# Mutating a minibinder against an AbiEii/AbiGii family toxin

The target is a nucleotidyl transferase of the AbiEii/AbiGii toxin family from Eubacteriales, possibly just one domain of it, and the binder is a helical miniprotein of 66 residues. Nothing here is measured in a lab: both the structures and the effect of each mutation come from a prediction model.

Target sequence: MNNLVLKKVAKSLNDFNCMWAIGGSTLLNHYGLVEEPKDIDILVNPKDTENVKLAMNEIGKPLEVVNNSDKFKSDDFFRYDVDGTEVEFMVGFRIKCEDSLYEVIFDEESIVSTVLKDEVKINLMSLEDWFVIYHVLGDPKNRTHLISKYFEKNGVSYKNILIRNLNLQMPEYIKNEILKLISY

Starting design: MNLFEVLEEIKKEKKYSSDKEVAEAIVEKMGKEGYEEMVKDFGFKSSDEAAKALVAALKSLGLEIK

Co-folded model of the target and the binder:
Amino acid sequence: MNNLVLKKVAKSLNDFNCMWAIGGSTLLNHYGLVEEPKDIDILVNPKDTENVKLAMNEIGKPLEVVNNSDKFKSDDFFRYDVDGTEVEFMVGFRIKCEDSLYEVIFDEESIVSTVLKDEVKINLMSLEDWFVIYHVLGDPKNRTHLISKYFEKNGVSYKNILIRNLNLQMPEYIKNEILKLISY
Amino acid sequence: MNLFEVLEEIKKEKKYSSDKEVAEAIVEKMGKEGYEEMVKDFGFKSSDEAAKALVAALKSLGLEIK
């Protein structure tokens, strides 16, 4: 992961008072679960979408988005090039899974941690949210296994986020996986 | 009882007529001290937030309220 670009993006988003956090492979890389993600994945609160675009226009260039899946029903998805690194933004992130439409909740409670990198605040989503998201995505890279191993070693810190996910639309077998983690 | 056991028991009982009754049952079955420990350990910001989330989760898992 390009830490210089992540810091640059974080500073710009913070300067514009955006609600945002890293997710996806960016988040997993922070926990040491995946190596060298090429892109930076960011979730944004829908009401900050225009402010995020303003902040990103200060430091990078928008990229053309090619819609290549009917699986995603998000409010918005856009990408920027920042110093040769692709930064992806998910807004109102929604995923069709079988007969369910899973909606990722992204609010203040979704930001479970903030870390400082050279005095720049970087907001983190939870591994608990991304455990569910990867299951809903069909887990093509076996990311739920990596997250489960992390939980076995370190515990489940944000069971409130798992409980909140049980209230969302998803196939029953995914709800069963969540219930296993709650009983830890 | 731990939370998982409490939720399973409430789901089986099928005797609740309001969200408030379900929330009160959760606290009663866990005991006040056990419930407050769970609220803190699970990362809920408040006891009320926890209760709302748990009742909603039970309904999503099939609990019916008259």

The binder sits against a mostly helical surface near the target's C-terminus. Binder Phe42, in helix 3, lies against the target's Lys159, Ile163 and Ile182, and makes main-chain hydrogen bonds with Lys159 and Asn160. In the following loop, the backbone of Gly43 hydrogen bonds to target Asn160, while Phe44 covers Asn160 and Ile163.

Along binder helix 4, Leu54, Ala56, Ala57 and Leu61 meet the target's Ile163, Asn167, Leu166 and Leu179, respectively. Binder Ser60 hydrogen bonds to Lys175 and the Leu166 backbone, and binder Glu49 lies near the target's Glu109. From helix 1, Phe4 rests on target Ser183.

Each variant is built on, and compared with, the best design so far, which I call the parent sequence.

## 1. Lysine 45 to tyrosine

Mutating the binder's lysine 45 to tyrosine is predicted to destabilize the complex. Lys45, a loop residue, only grazes the target's Glu109, and with tyrosine there the model cannot place the binder reliably. Opposite charges attract even without close contact, so the lysine may contribute more than its light touch suggests.

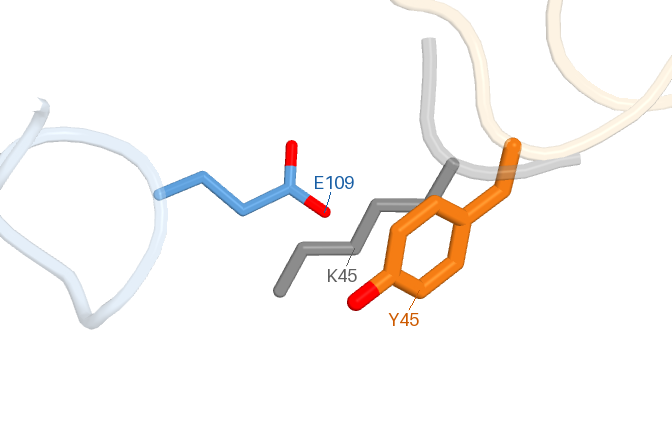
Lysine 45 to tyrosine beside target Glu109, with the old side chain in gray, the new one in orange and target residues in blue, as in all the close-ups. Only one of the repeated predictions is pictured each time, with dashes for its possible hydrogen bonds; the discussion ignores those that don't recur across predictions.

## 2. Lysine 45 to glutamate

With lysine 45 changed to glutamate, the binder is less likely to bind, by the model. Again no dependable pose emerges. Glutamate could repel the target's Glu109, but neutral tyrosine also does poorly, so the loss of the positive charge is the simpler explanation for both. Lys45 stays.

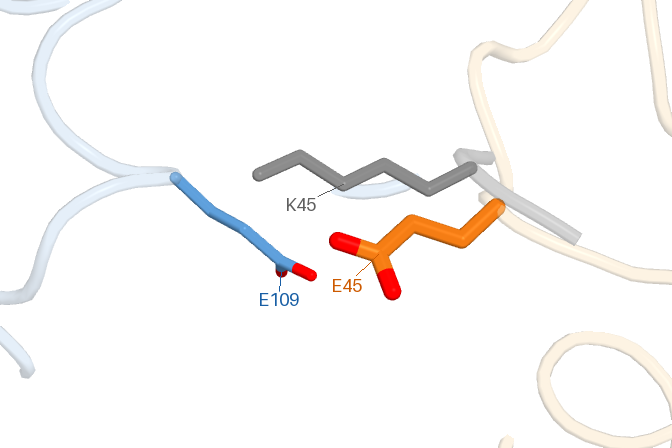
Lysine 45 to glutamate, shown with target Glu109.

## 3. Phenylalanine 42 to leucine

The calculation disfavors phenylalanine 42 to leucine. The original ring spans the target's Lys159, Ile163 and Ile182, whereas the variant has no well-defined position on the target. Leucine is hydrophobic too, but shorter and branched, and probably cannot cover the same surface while holding its backbone in place for hydrogen bonding.

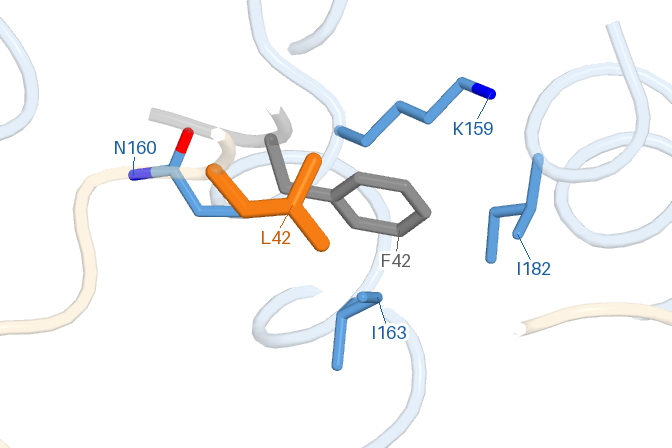
Phenylalanine 42 to leucine among target Lys159, Asn160, Ile163 and Ile182.

## 4. Alanine 53 to glutamate

Alanine 53 to glutamate leaves the predicted stability of the complex essentially unchanged. The alanine, in helix 4, just brushes target Ile163, while the longer glutamate hydrogen bonds to Asn167. Binder Lys45 and Leu61 also settle against Glu109 and Leu166, respectively, but Phe42 loses its main-chain bond to Lys159. The gains and the loss may cancel, and the mutation is not kept.

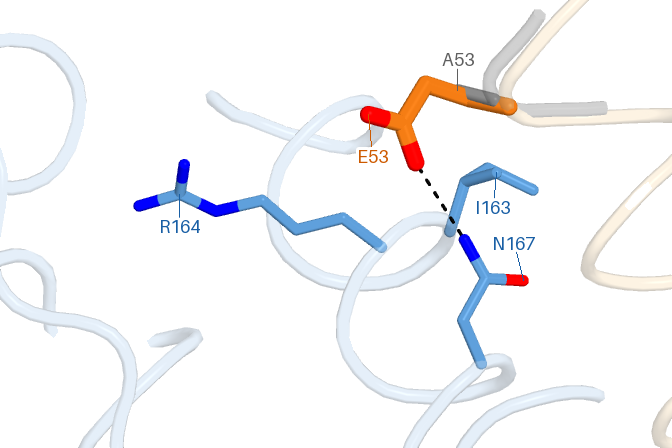
Alanine 53 to glutamate near target Ile163, Arg164 and Asn167.

## 5. Phenylalanine 4 to valine

Changing phenylalanine 4 to valine is strongly favored by the calculation. The phenylalanine in helix 1 lies on the target's small, polar Ser183, and the valine lies on Ile182 instead. A compact aliphatic group against an isoleucine is a better chemical match, which plausibly outweighs the contact that binder Leu61 loses with target Leu179. This variant becomes the parent sequence.

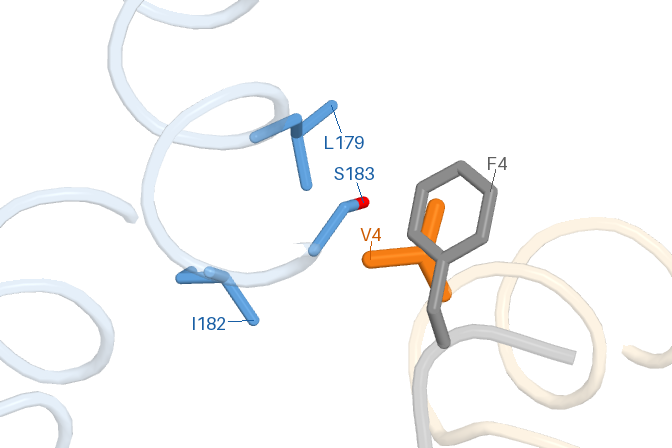
Phenylalanine 4 to valine beside target Leu179, Ile182 and Ser183.

## 6. Phenylalanine 44 to leucine and leucine 54 to histidine

Together, phenylalanine 44 to leucine and leucine 54 to histidine make the binder much less likely to bind, by the model. In the parent sequence both residues press on target Ile163, with Phe44 also covering Asn160. The variant cannot be docked with any certainty. Shrinking one side chain and making the other polar may spoil the hydrophobic cover over Ile163, though I cannot divide the blame between them.

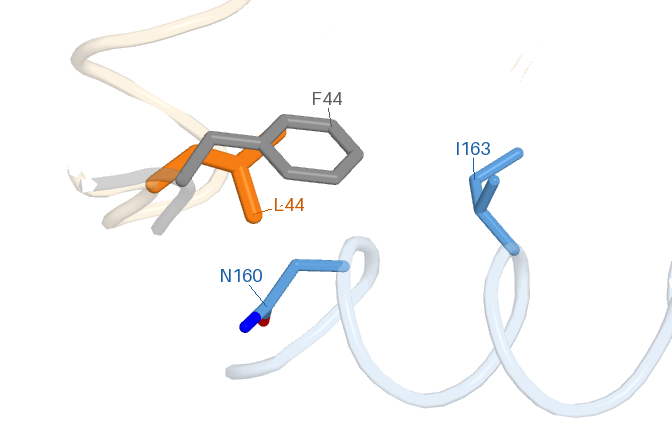
Phenylalanine 44 to leucine near target Asn160 and Ile163, with the variant laid onto the earlier design's pose.

## 7. Lysine 45 to tyrosine and leucine 61 to phenylalanine

Pairing lysine 45 to tyrosine with leucine 61 to phenylalanine is predicted to destabilize the complex severely. In the current parent sequence, Lys45 forms a salt bridge with target Glu109 and Leu61 leans on Lys175. The variant yields no reliable pose. Tyrosine cannot make that salt bridge and was already disfavored alone, so this says little about phenylalanine at 61.

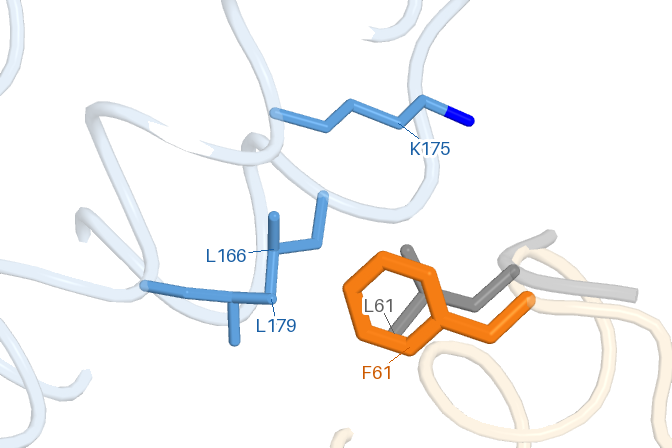
Leucine 61 to phenylalanine near target Leu166, Lys175 and Leu179.

## 8. Phenylalanine 44 to histidine

Phenylalanine 44 to histidine is heavily disfavored by the calculation. The histidine still lies against target Asn160 but gives up the phenylalanine's contact with Ile163. Its ring is smaller and more polar, and so is probably a poorer partner for a hydrophobic side chain. Phe44 is retained.

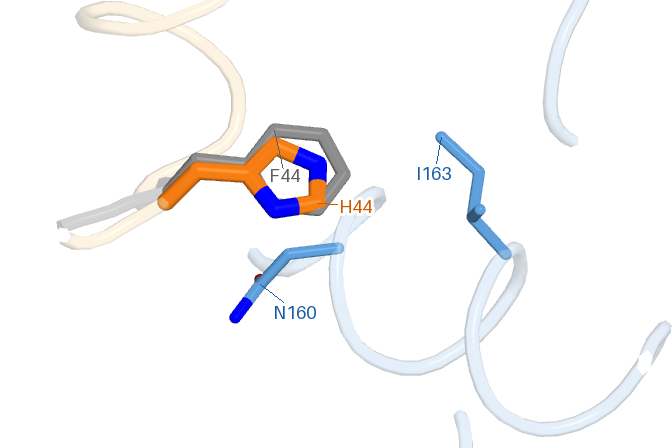
Phenylalanine 44 to histidine, shown with target Asn160 and Ile163.

## 9. Methionine 30 to proline

By the model, methionine 30 to proline leaves the binder far less likely to bind. Met30, in helix 2, has no persistent contact with the target, yet the variant loses any clear docking position. Proline lacks the amide hydrogen used in helical hydrogen bonding and restricts the backbone, so I suspect damage to the binder's own fold.

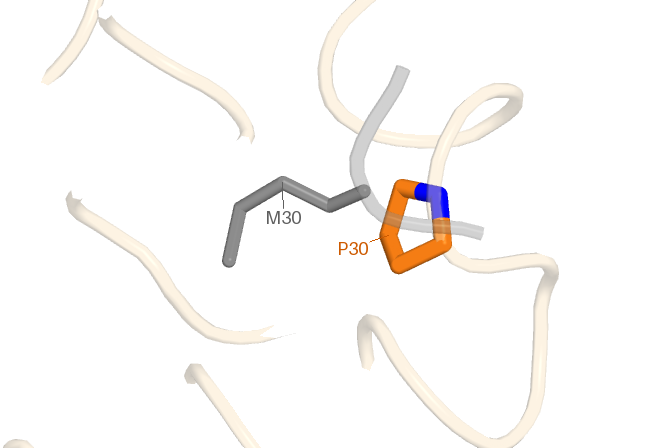
Methionine 30 to proline, with no target residue close enough to be drawn.

## 10. Leucine 3 to tryptophan

The mutation of leucine 3 to tryptophan is predicted to destabilize the complex. The leucine only skims target Ile163 and Ile182, while the tryptophan sits properly against Ile182. However, binder Val4 loses its own hold on Ile182, Ser60 leaves Asn167, and Leu61 moves from Lys175 to Leu179. The bulky indole seems to win its contact by displacing its neighbor and shifting the rest of the interface.

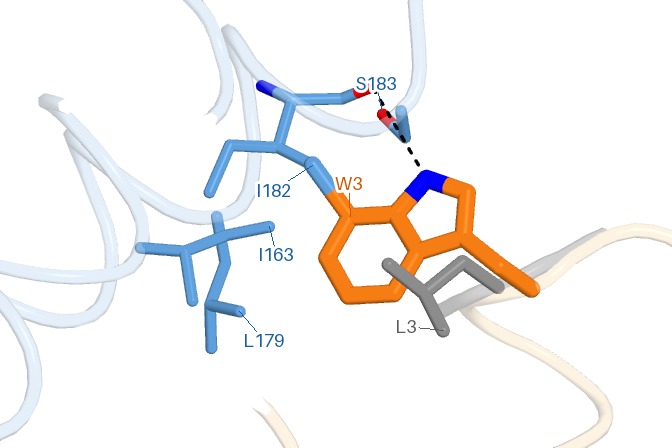
Leucine 3 to tryptophan near target Ile163, Leu179, Ile182 and Ser183.

## 11. Glutamate 37 to aspartate

The variant carrying glutamate 37 to aspartate is disfavored by the calculation. Neither side chain makes lasting contact with the target, so the interface offers no explanation. Aspartate is a weaker helix former and might unsettle helix 3, which carries Phe42, but that is a guess.

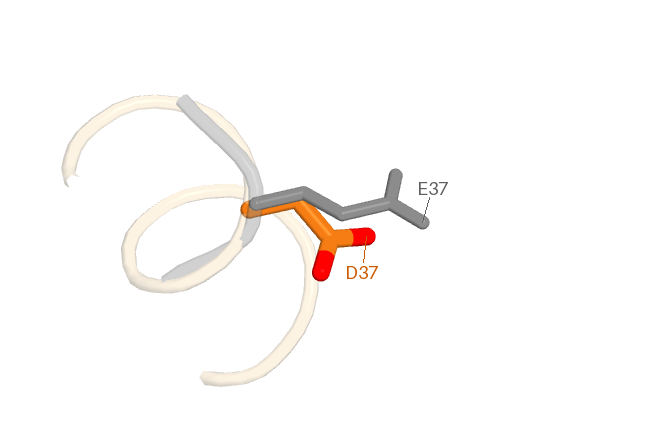
Glutamate 37 to aspartate, with no target residue within drawing range.

## 12. Alanine 57 to glycine

Alanine 57 to glycine is predicted to destabilize the complex greatly. The backbone hydrogen bond from this position to target Asn167 survives, but the contact with Leu166 goes with the methyl group. New contacts from binder Ala56 to Asn167 and from Leu61 to Leu179 do not compensate. Glycine probably both leaves a gap against Leu166 and loosens the middle of helix 4.

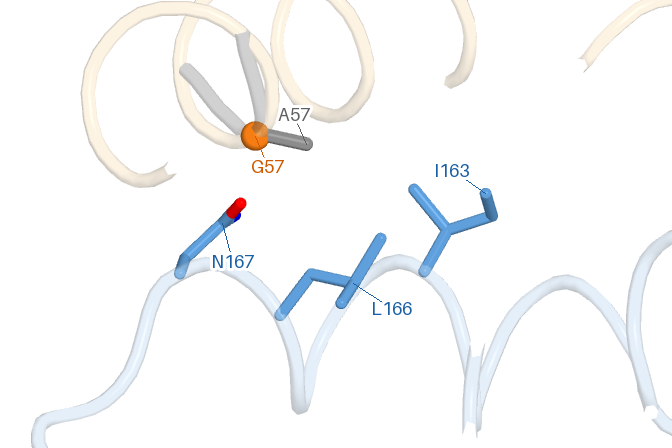
Alanine 57 to glycine beside target Ile163, Leu166 and Asn167.

## 13. Valine 4 to isoleucine and phenylalanine 42 to methionine

With valine 4 to isoleucine and phenylalanine 42 to methionine, the binder is much less likely to bind, by the model. Both original residues touch target Ile182, and Phe42 also reaches Lys159 and Ile163. The model finds no settled arrangement for the variant. The earlier leucine result makes me suspect the missing ring at 42, but neither mutation is isolated here.

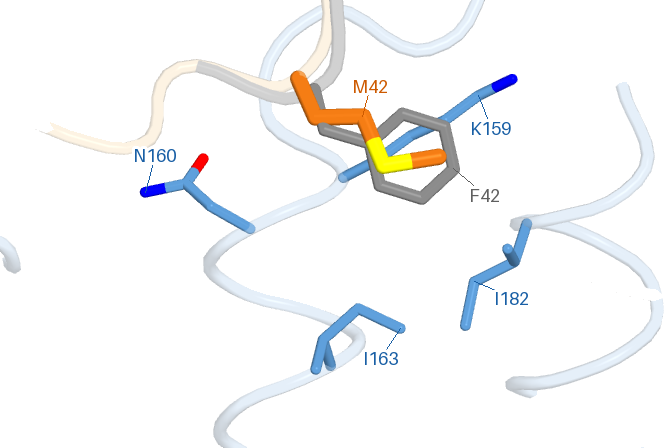
Phenylalanine 42 to methionine among target Lys159, Asn160, Ile163 and Ile182.

## 14. Valine 4 to histidine

The calculation disfavors valine 4 to histidine. The histidine trades valine's contact with target Ile182 for a hydrogen bond to Ser183, and binder Leu61 regains Leu179. This resembles the starting arrangement with phenylalanine. Both rings end up at Ser183 and both fare worse than valine, suggesting that a compact fit against Ile182 matters more than a hydrogen bond here.

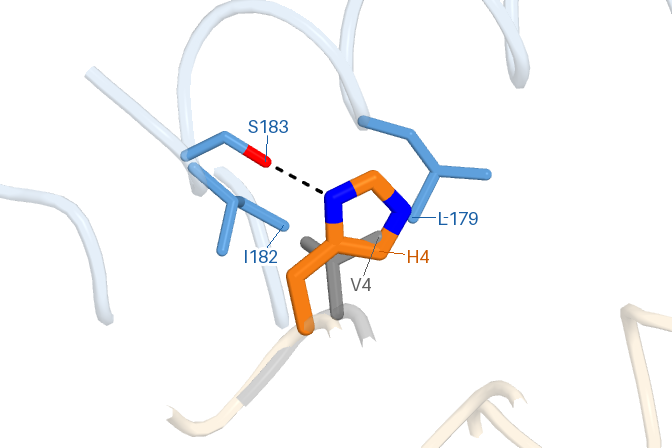
Valine 4 to histidine near target Leu179, Ile182 and Ser183.

## 15. Leucine 7 to methionine

Leucine 7 to methionine is predicted to stabilize the complex. The leucine, in helix 1, makes no regular contact with the target, while the longer, flexible methionine just reaches Leu166. Binder Leu61 now rests on Leu166 as well. The direct contact is light, so the benefit may come partly from better seating of Leu61. Met7 joins Val4 in the parent sequence.

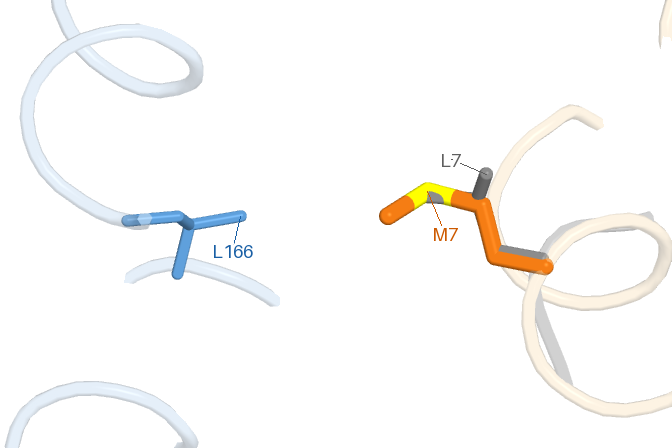
Leucine 7 to methionine, shown with target Leu166.

## 16. Phenylalanine 42 to lysine

Replacing phenylalanine 42 with lysine is strongly disfavored by the calculation. The model no longer finds a convincing pose. Lysine would bring a positive charge beside the target's Lys159 and between its Ile163 and Ile182. Since uncharged leucine is also disfavored, the common problem is probably the loss of the broad aromatic face, with charge as an added burden.

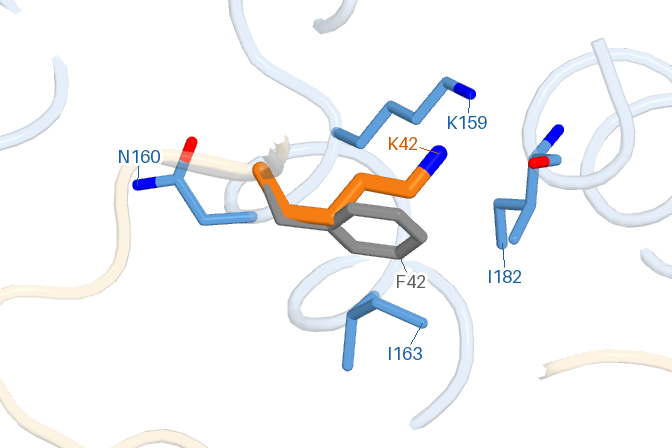
Phenylalanine 42 to lysine among target Lys159, Asn160, Ile163 and Ile182, with the variant laid onto the earlier design's pose.

## 17. Phenylalanine 44 to histidine, alongside Met7

On the parent sequence containing Met7, phenylalanine 44 to histidine makes the binder less likely to bind, by the model. The penalty is milder than before, and this time the histidine touches both target Asn160 and Ile163, as phenylalanine does. A lost contact therefore cannot be the whole story. More likely, the hydrophobic character of the ring matters in both cases.

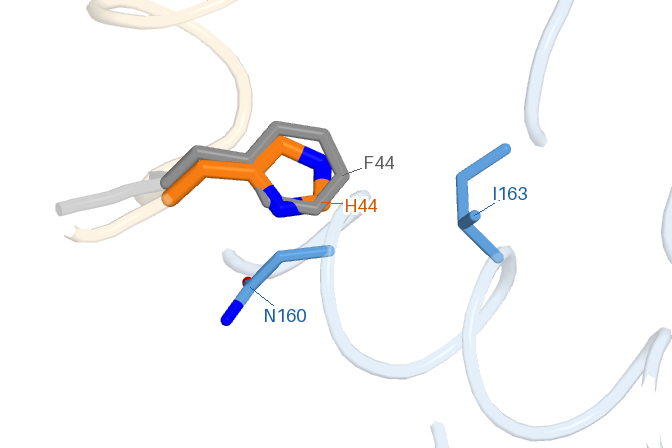
Phenylalanine 44 to histidine in the Met7 background, beside target Asn160 and Ile163.

## 18. Glutamate 49 to histidine and serine 60 to glycine

The combination of glutamate 49 to histidine and serine 60 to glycine is predicted to stabilize the complex greatly. Where Glu49 put a like charge next to the target's Glu109, His49 hydrogen bonds to it. Gly60 keeps the backbone hydrogen bond to target Lys175 but gives up the serine's other bonds to Lys175 and the Leu166 backbone, along with its contact with Asn167. Binder Gly43 also loses its bond to Asn160.

Turning a repulsion into a hydrogen bond is an appealing explanation, but glycine might also let the end of helix 4 sit more comfortably. Neither mutation is tested alone, so the credit belongs to the pair, and both are kept.

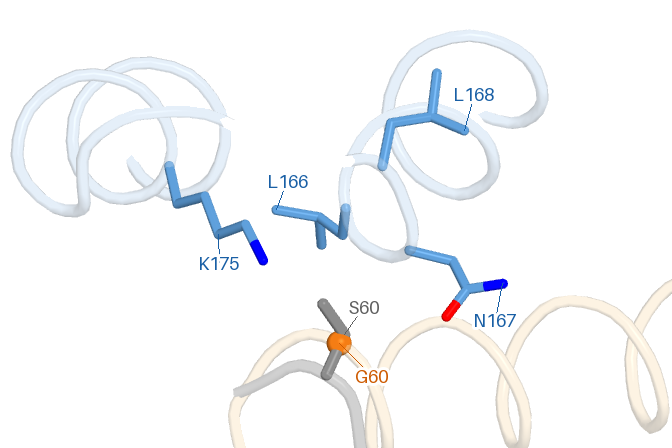
Serine 60 to glycine near target Leu166, Asn167, Leu168 and Lys175.

## The resulting design

The best design overall carries phenylalanine 4 to valine, leucine 7 to methionine, glutamate 49 to histidine and serine 60 to glycine. By the model, it is far more likely to bind than the starting design, and its interface is predicted with confidence.

Final design: MNLVEVMEEIKKEKKYSSDKEVAEAIVEKMGKEGYEEMVKDFGFKSSDHAAKALVAALKGLGLEIK

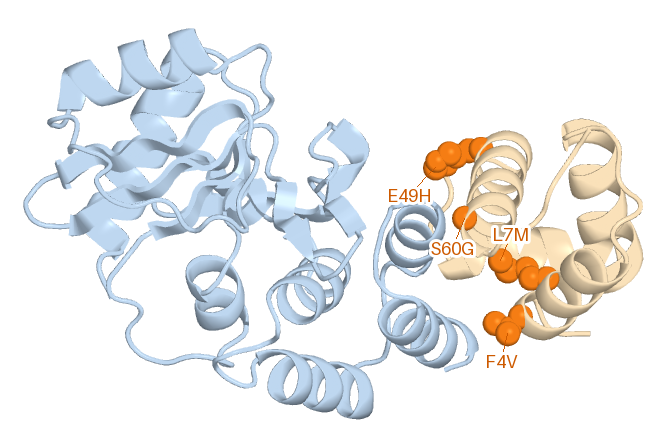
The whole final complex, with the target in pale blue, the binder in pale orange and the side chains that differ from the start as orange spheres.

## What this target wants from a binder

The predictions favor close hydrophobic cover over the target's Ile163, Leu166, Leu179 and Ile182. Phenylalanine is preferred at binder positions 42 and 44, both against Ile163, with the backbone of 42 bonded to Lys159 and Asn160. Position 4 does best with a compact valine against Ile182, and position 7 benefits from methionine's reach toward Leu166.

On helix 4, the calculation favors keeping the methyl group of Ala57, which finally touches both Ile163 and Leu166. Leu54 on Ile163, Ala56 on Asn167 and Leu61 across Leu166, Lys175 and Leu179 complete that face, though none is tested alone. Position 60 can bond to Lys175 through its backbone without a side chain.

Near the target's Glu109, the predictions favor a positive charge at binder position 45. The best design also has a hydrogen-bonding histidine in place of an acid at 49, with the caveat that it arrives together with Gly60.

The changes to avoid, by the model, are nonaromatic residues at 42, a polar ring at 44, bulky rings at 3 or 4, loss of the lysine at 45 and glycine at 57. Proline at 30 and aspartate at 37 are also disfavored despite lying away from the target, probably because they weaken the binder's own helices.